HypB is a bacterial protein that helps deliver nickel to hydrogenases. The site considered here combined its N-terminal helix with neighbouring loops and helical segments, and the starting design was a 67-residue minibinder of three helices.

Target sequence: MSKKIVLAEKVKGKSKEIADELNRFFREKGIFAVNLIGSPGAGKTSLLEAMAPRLHGRAAVIEGDIQTDHDRQRIEQSGLCACQINTLGACHLDAAMVRKAVNELSLDGVSLVFIENVGNLVCPAGFEIGEDIKVAVVSVTEGEDKPAKYPSAIAKSRAMVVTKLDLLPHVECDVGRMEAYAAAANPSLECFRVCAKTGEGIETFLDWIEEAARSR

Starting binder sequence: RHEEFRREFRGLMEAFERQVRSFTPLQYEEEMEELFAIMMFLYEEYGDEELYREFEELHQKAERLRQ

Here is the predicted structure of the unmutated complex.
Amino acid sequence: MSKKIVLAEKVKGKSKEIADELNRFFREKGIFAVNLIGSPGAGKTSLLEAMAPRLHGRAAVIEGDIQTDHDRQRIEQSGLCACQINTLGACHLDAAMVRKAVNELSLDGVSLVFIENVGNLVCPAGFEIGEDIKVAVVSVTEGEDKPAKYPSAIAKSRAMVVTKLDLLPHVECDVGRMEAYAAAANPSLECFRVCAKTGEGIETFLDWIEEAARSR
Amino acid sequence: RHEEFRREFRGLMEAFERQVRSFTPLQYEEEMEELFAIMMFLYEEYGDEELYREFEELHQKAERLRQ
């Protein structure tokens, strides 16, 4: 029988305390925070780029890519204010790191913060980092049963965004079946289908985010 | 102690690796989250970069085995 170290519960509790303080800070500033989770190549950065034309001046991005400044540069070239998290060799994103990045951002006029989390679905889903909601980003290239492989991540998300619809002719993926797998894990989950390249579905997704912010 | 926690954590990672193919998706997520929480503690308290890299290697291997 495997025995688990009691410290795991304390670490999760300490991280939650910092996340709750950060979320209160966002709420006091009138900011709605969205944590984008997803595997490598799910399209999180492209999704942000596609949203940028409708978000100028209203949104900031906290970028969790730890290897290069490349994703931050892409986001800024699209017209969004972005801050790269400096992990100094760490390969994870926690609430303390997000808090530090927030202190480096100018939040004047900002009502939305997107956190582009590191590229995996397990650890980011298990931790709060100051967000109001988690959004799972899944591409059609990952296979229709991806949500069934990560039911806890889906259960903890408020929405799933299915990306890269333009690639459907080239992959075996039934988006309706993918959504059905996701619904089995989270019956309350909202689902959006997007193509960042064409802009399909982006306005609908953003409208939903703004409504979620108003009804918070 | 750091060395005691390090030895115990490596044991947990070995046990995880032996069982990963048999986990349901929910069990996989739960077990990996707990390993990660412990790894975060050890990294914050001791700066154990070597152990963190061992954990990351286990995580990547586990993801491949479950494809």

None of these binders was made or assayed, so all structures and binding effects were predictions. Edited residues always belong to the binder, and their contact partners to HypB.

Trial 1 applied P25->I, E34->M and R66->H to the starting design. P25 lay against target K149 and P151, E34 formed a salt bridge with K4, and R66 grazed K149. Computed binding went down sharply, and no reliable binding pose emerged. Losing the compact proline may have mattered, but the edits could not be separated.

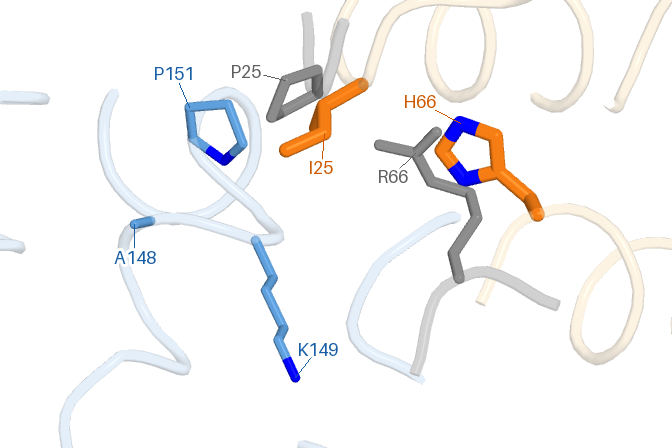
P25->I and R66->H near target K149 and P151, with old side chains gray, new ones orange and target residues blue. Only one of the repeated predictions is pictured each time, with dashes for its possible hydrogen bonds; the text follows the consensus of the predictions, so the two can differ.

Trial 2 combined L26->N, E34->K and A37->E. L26 skimmed target P151 and S152, E34 paired with K4, and A37 rested on A8. The predicted effect was strongly negative, and the binder could not be placed with confidence. Plausibly the new lysine repelled target K4, while glutamate brought bulk and charge into a close nonpolar contact.

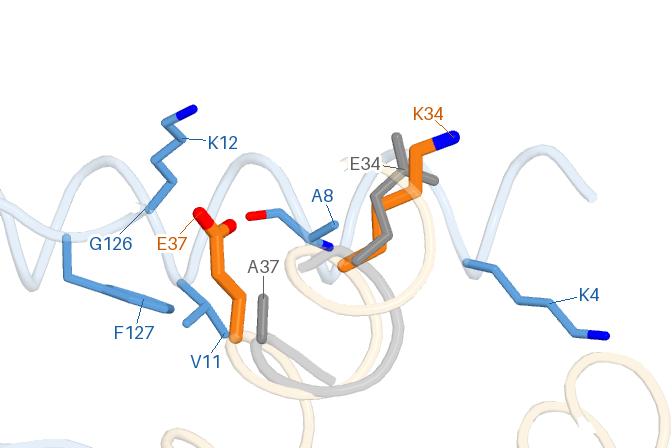
A37->E and E34->K with target K4, A8 and K12.

In trial 3 the edits were E8->D, F41->E and Y43->L. E8 had no stable partner, whereas F41 covered target L7 and V11, and Y43 met A90. Computed binding fell steeply, leaving the pose uncertain. A carboxylate facing the hydrophobic side of the target's N-terminal helix was a likely cause.

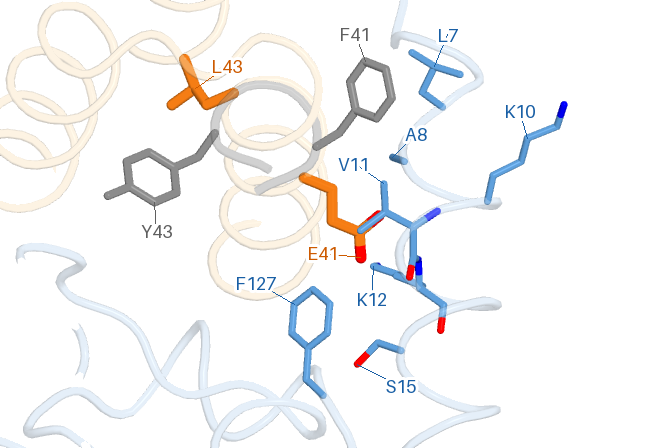
F41->E and Y43->L, overlaid on the earlier pose, with target L7 and V11.

Trial 4 introduced E63->F and R66->G in the third helix, where E63 hydrogen-bonded to target Y150 and R66 brushed K149. The predicted effect was negative and large. With no dependable pose, contacts offered no explanation, although glycine generally destabilizes helices.

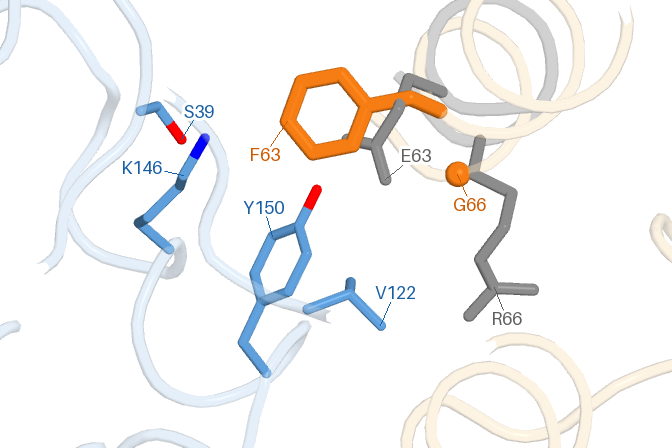
E63->F and R66->G, overlaid on the earlier pose, with target V122 and Y150.

Trial 5 paired E33->Q with F36->A in the second helix. E33 formed salt bridges with target K12 and K156, and F36 contacted H92, C123 and F127. Computed binding went up, and this variant replaced the starting design as the current lead. Q33 hydrogen-bonded to the backbone of target V122, while A36 still touched C123 and F127. Removing the ring may have let the helix settle, with the amide anchoring it.

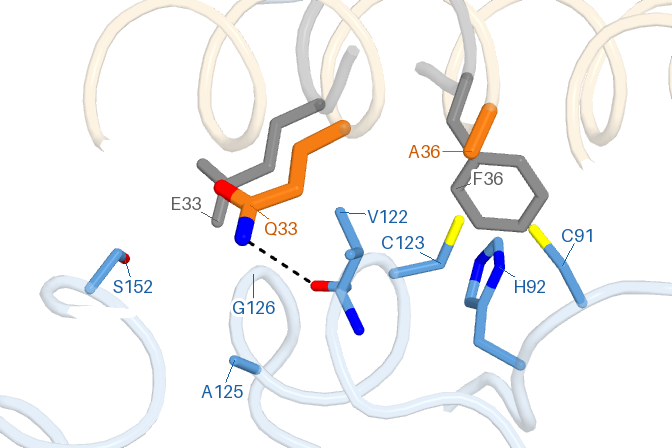
E33->Q and F36->A with target H92, V122, C123 and G126.

Trial 6 tested P25->Q and Y52->V. P25 sat on target K149 and P151, and Y52, in the third helix, on the loop residues G89 and A90. The predicted effect was negative. Q25 bonded to the target K149 backbone and V52 kept the loop contacts, but binder E29 lost its hydrogen bond to A153. The neighbourhood of the proline may have fitted less well.

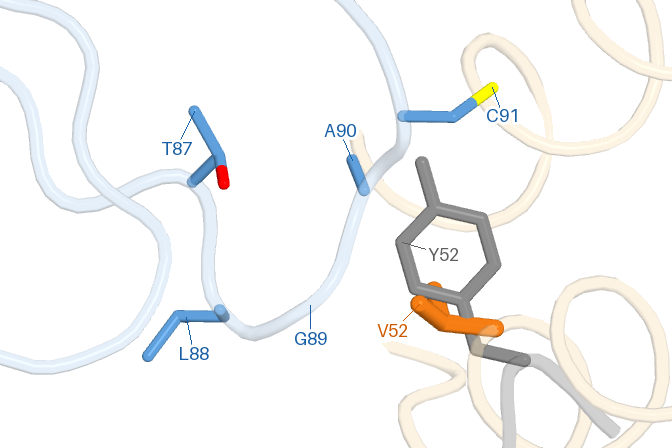
Y52->V beside target G89 and A90.

Trial 7 made Y52->L and E63->K, replacing the tyrosine on target G89 and A90 and the glutamate bonded to Y150. Computed binding went down. L52 only skimmed the target loop and K63 found no lasting partner, suggesting that contacts had been surrendered without compensation.

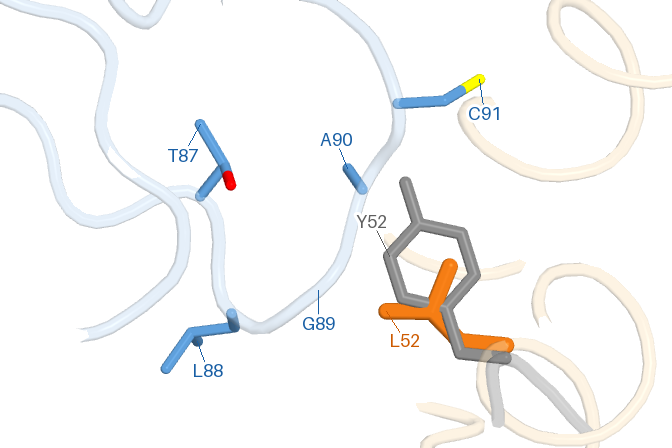
Y52->L beside target L88, G89 and A90.

Trial 8 brought together E44->D, E56->K and E63->A. E44 lay near the like-charged target D94, E56 grazed G89 and C91, and E63 bonded to Y150. Computed binding was essentially unchanged, and the current lead was retained. D44 preserved the charge conflict, K56 remained marginal, and A63 lost target Y150. That hydrogen bond thus seemed dispensable here, perhaps offset by a new contact between binder H59 and target C91.

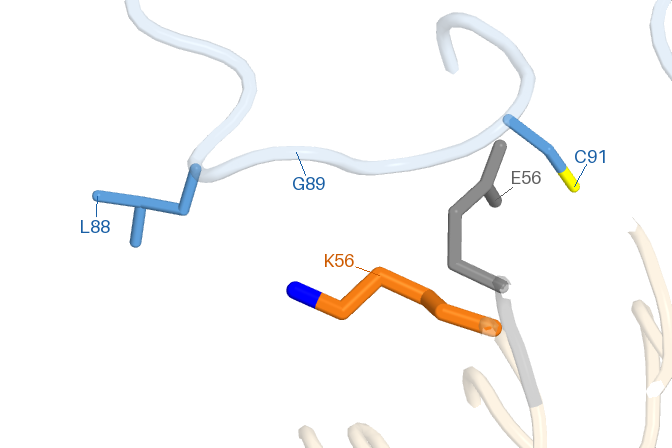
E56->K near target L88, G89 and C91.

Trial 9 consisted of L12->W and E29->M. L12, in the first helix, touched target K4, while E29 lay among V122, Y150, P151 and S152 and bonded to the backbones of S152 and A153. The predicted effect was positive, and both edits entered the current lead. W12 spanned target K3 and K4, and M29 gave up the hydrogen bonds but extended its packing to A153. Methionine probably cost less to bury than a carboxylate, and the indole offered a broad surface for the lysines' aliphatic stems.

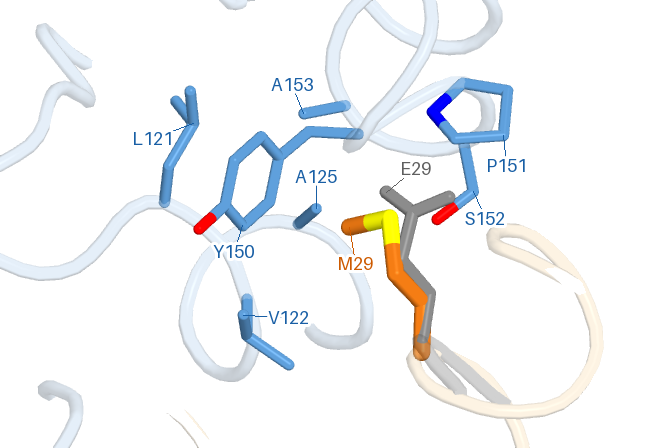
E29->M among target V122, Y150, P151, S152 and A153.

In trial 10, A37->M and E56->D altered an alanine now against target K12 and F127 and a glutamate bonded to the C91 backbone. Computed binding dropped markedly. The binder adopted a different pose, with M37 on target V11 and D56 at N86 and L88, possibly because the original arrangement accommodated methionine poorly.

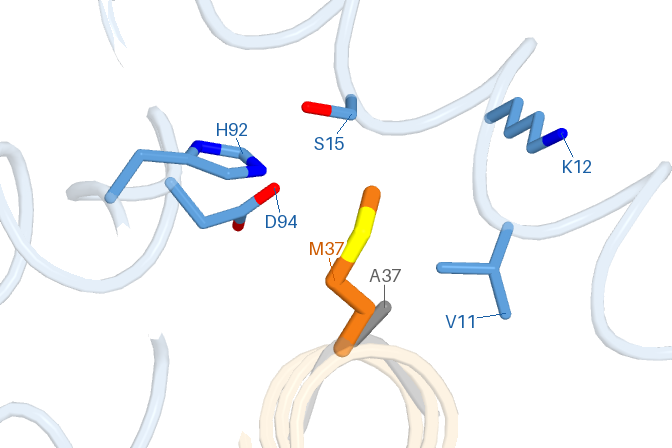
A37->M near target V11 and K12, with the old binder overlaid on the new pose.

Trial 11 combined M40->L, E44->K and Y52->N. M40 touched target H92 and M97, E44 faced D94, and Y52 lay on G89 and A90, bonding to the latter's backbone. Computed binding rose, and all three edits were carried into the current lead. L40 added contact with target D94, K44 formed a salt bridge with it, and N52 bonded to the L88 backbone. Relief of charge repulsion was an attractive explanation, though no edit was isolated.

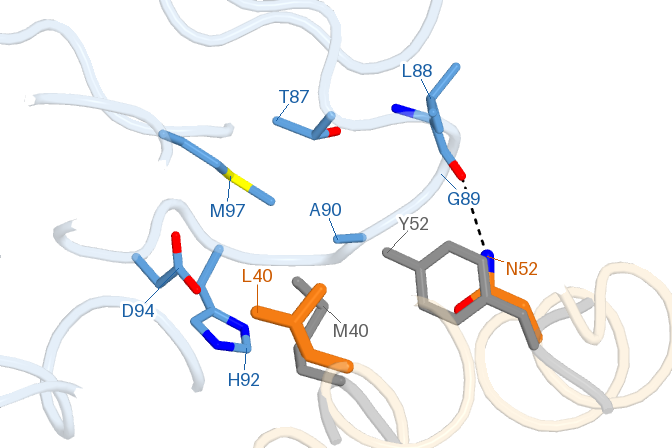
M40->L and Y52->N with target L88, H92, D94 and M97.

Trial 12 applied F55->L and E63->M, at third-helix positions contacting target C91 and Y150, respectively. The predicted effect was negative. Neither replacement held a steady contact, so the binder probably lost support along this helix despite gaining contacts elsewhere.

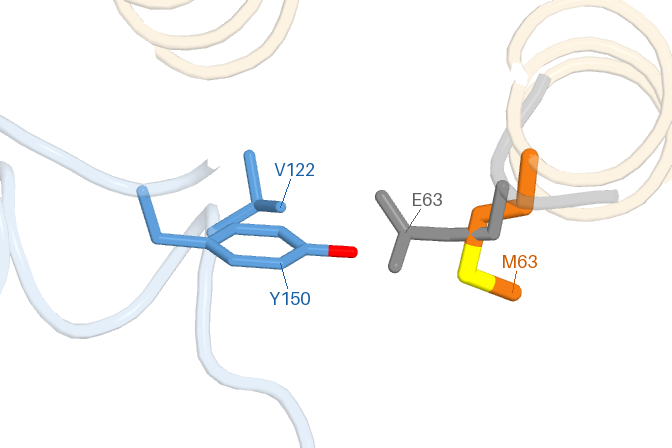
E63->M near target V122 and Y150.

The edits of trial 13 were Q33->A, F41->H and R66->L. Q33 bonded to the target V122 backbone and touched G126, F41 rested on V11, and R66 brushed K149. Computed binding declined. H41 and L66 kept their predecessors' contacts, but A33 merely grazed target K12. The missing backbone bond, or the more polar ring against V11, may have been responsible.

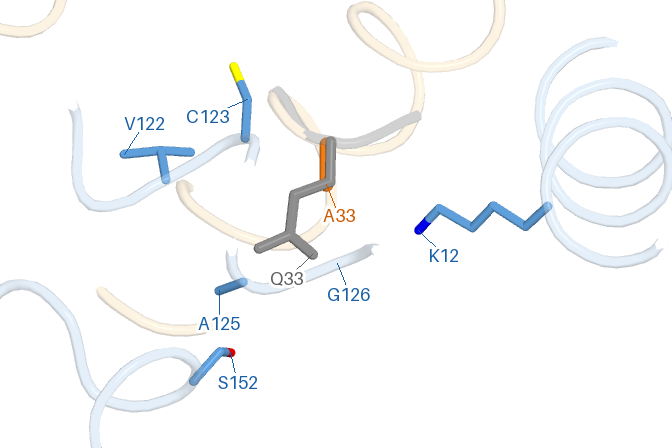
Q33->A with target K12, V122 and G126.

Trial 14 introduced I38->F and L40->Y. I38 nestled against target K4, L7 and A8, and L40 against H92, D94 and M97. A strongly negative predicted effect followed. F38 retained only target L7, and although Y40 reached A90 and hydrogen-bonded to D94, binder N52 lost its bond to L88. The rigid rings apparently fitted less well than the aliphatic side chains.

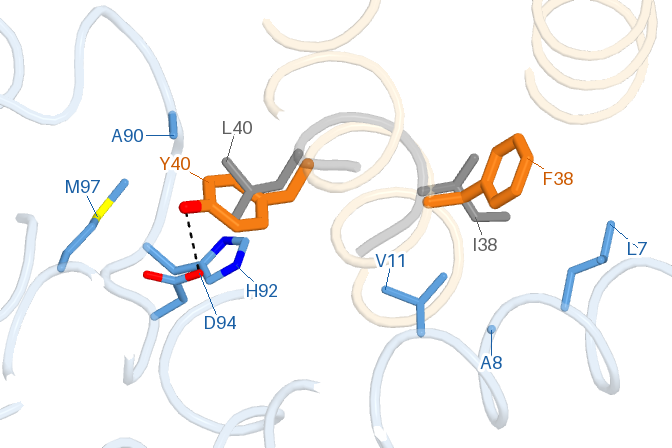
L40->Y and I38->F with target L7, A8, H92 and D94.

Trial 15 tested A36->L and R66->M, where A36 touched target C123 and R66 scarcely reached K149. Computed binding went down. M66 stayed peripheral, while L36 added target C91, H92 and F127. However, binder A37, L40 and N52 lost their respective contacts with F127, M97 and L88. As with the original phenylalanine, bulk here may have kept neighbouring residues from seating well.

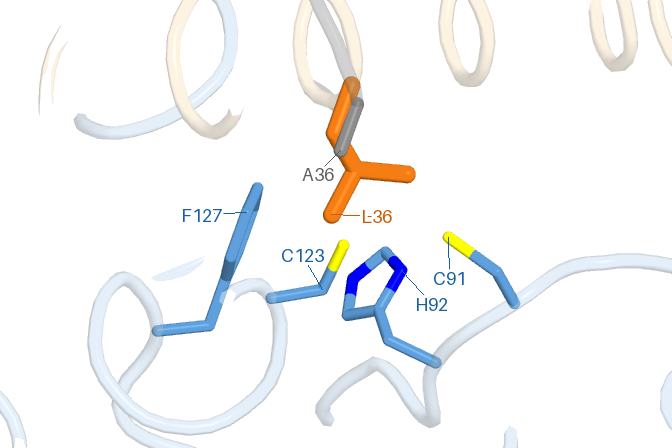
A36->L among target C91, H92, C123 and F127.

In trial 16, E34->L and K44->Q replaced the salt-bridge partners of target K4 and D94. The predicted effect was neutral, and neither edit was kept. L34 maintained contact with target A8, and Q44 hydrogen-bonded to D94. This suggested that an uncharged polar partner could suffice for D94, and that the salt bridge from binder position 34 was not essential.

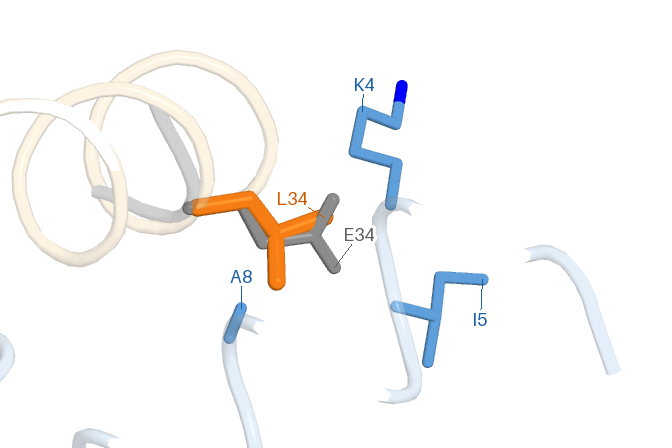
E34->L beside target K4 and A8.

Trial 17 paired E8->R with A37->Y. E8 by now formed a salt bridge with target K3, and A37 lay against K12 and F127. The pair lowered computed binding. R8 placed like charge beside target K3, which also lost its bridge to binder E4. Y37 made broad contacts and bonded to the target G126 backbone, but binder L40 left H92 and M97. Repulsion and crowding were both plausible causes.

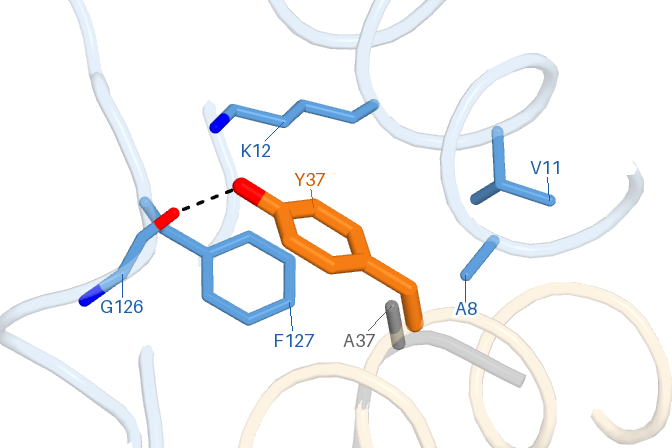
A37->Y with target A8, V11, K12, G126 and F127.

Trial 18 made F41->Y and E56->Q. F41 rested on target V11, and E56 lightly touched G89 and C91. Computed binding held about level, so the current lead stood. Y41 stayed on target V11, apparently standing in for phenylalanine, and Q56 bonded to the G89 backbone without evident benefit.

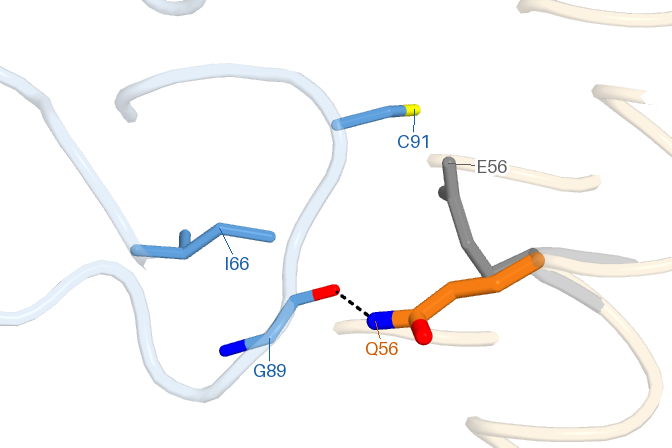
E56->Q near target G89 and C91.

The best design overall was that of trial 11, carrying L12->W, E29->M, E33->Q, F36->A, M40->L, E44->K and Y52->N. Its computed binding was far above that of the starting design, and its interface was predicted with confidence.

Final binder sequence: RHEEFRREFRGWMEAFERQVRSFTPLQYMEEMQELAAIMLFLYKEYGDEELNREFEELHQKAERLRQ

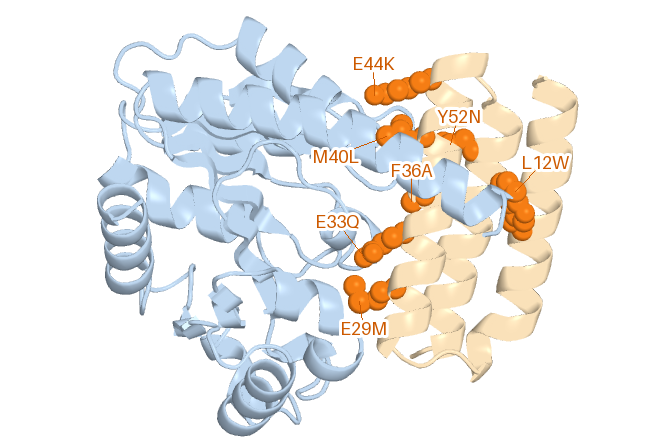
The final complex, with the target pale blue, the binder pale orange and side chains that differ from the start as orange spheres.

Although edits always came in groups, the predictions favored an interface carried by the binder's second helix. They preferred proline at 25 against target K149 and P151, methionine at 29 between V122 and Y150, and glutamine at 33 for the V122 backbone. Further along, they favored alanine at binder positions 36 and 37, aliphatic residues at 38 and 40, phenylalanine or tyrosine at 41 on target V11, and lysine or glutamine at 44 opposite D94. The first helix supported this with tryptophan at 12 and acidic residues near target K3, and the third with asparagine at 52 for the L88 backbone, phenylalanine at 55 on C91 and, less certainly, glutamate at 63 for Y150. The predictions argued against like charges beside target K3, K4 or D94, an acid facing L7 and V11, and added bulk at binder positions 36, 37, 38 and 40, even where the larger side chain touched more of HypB.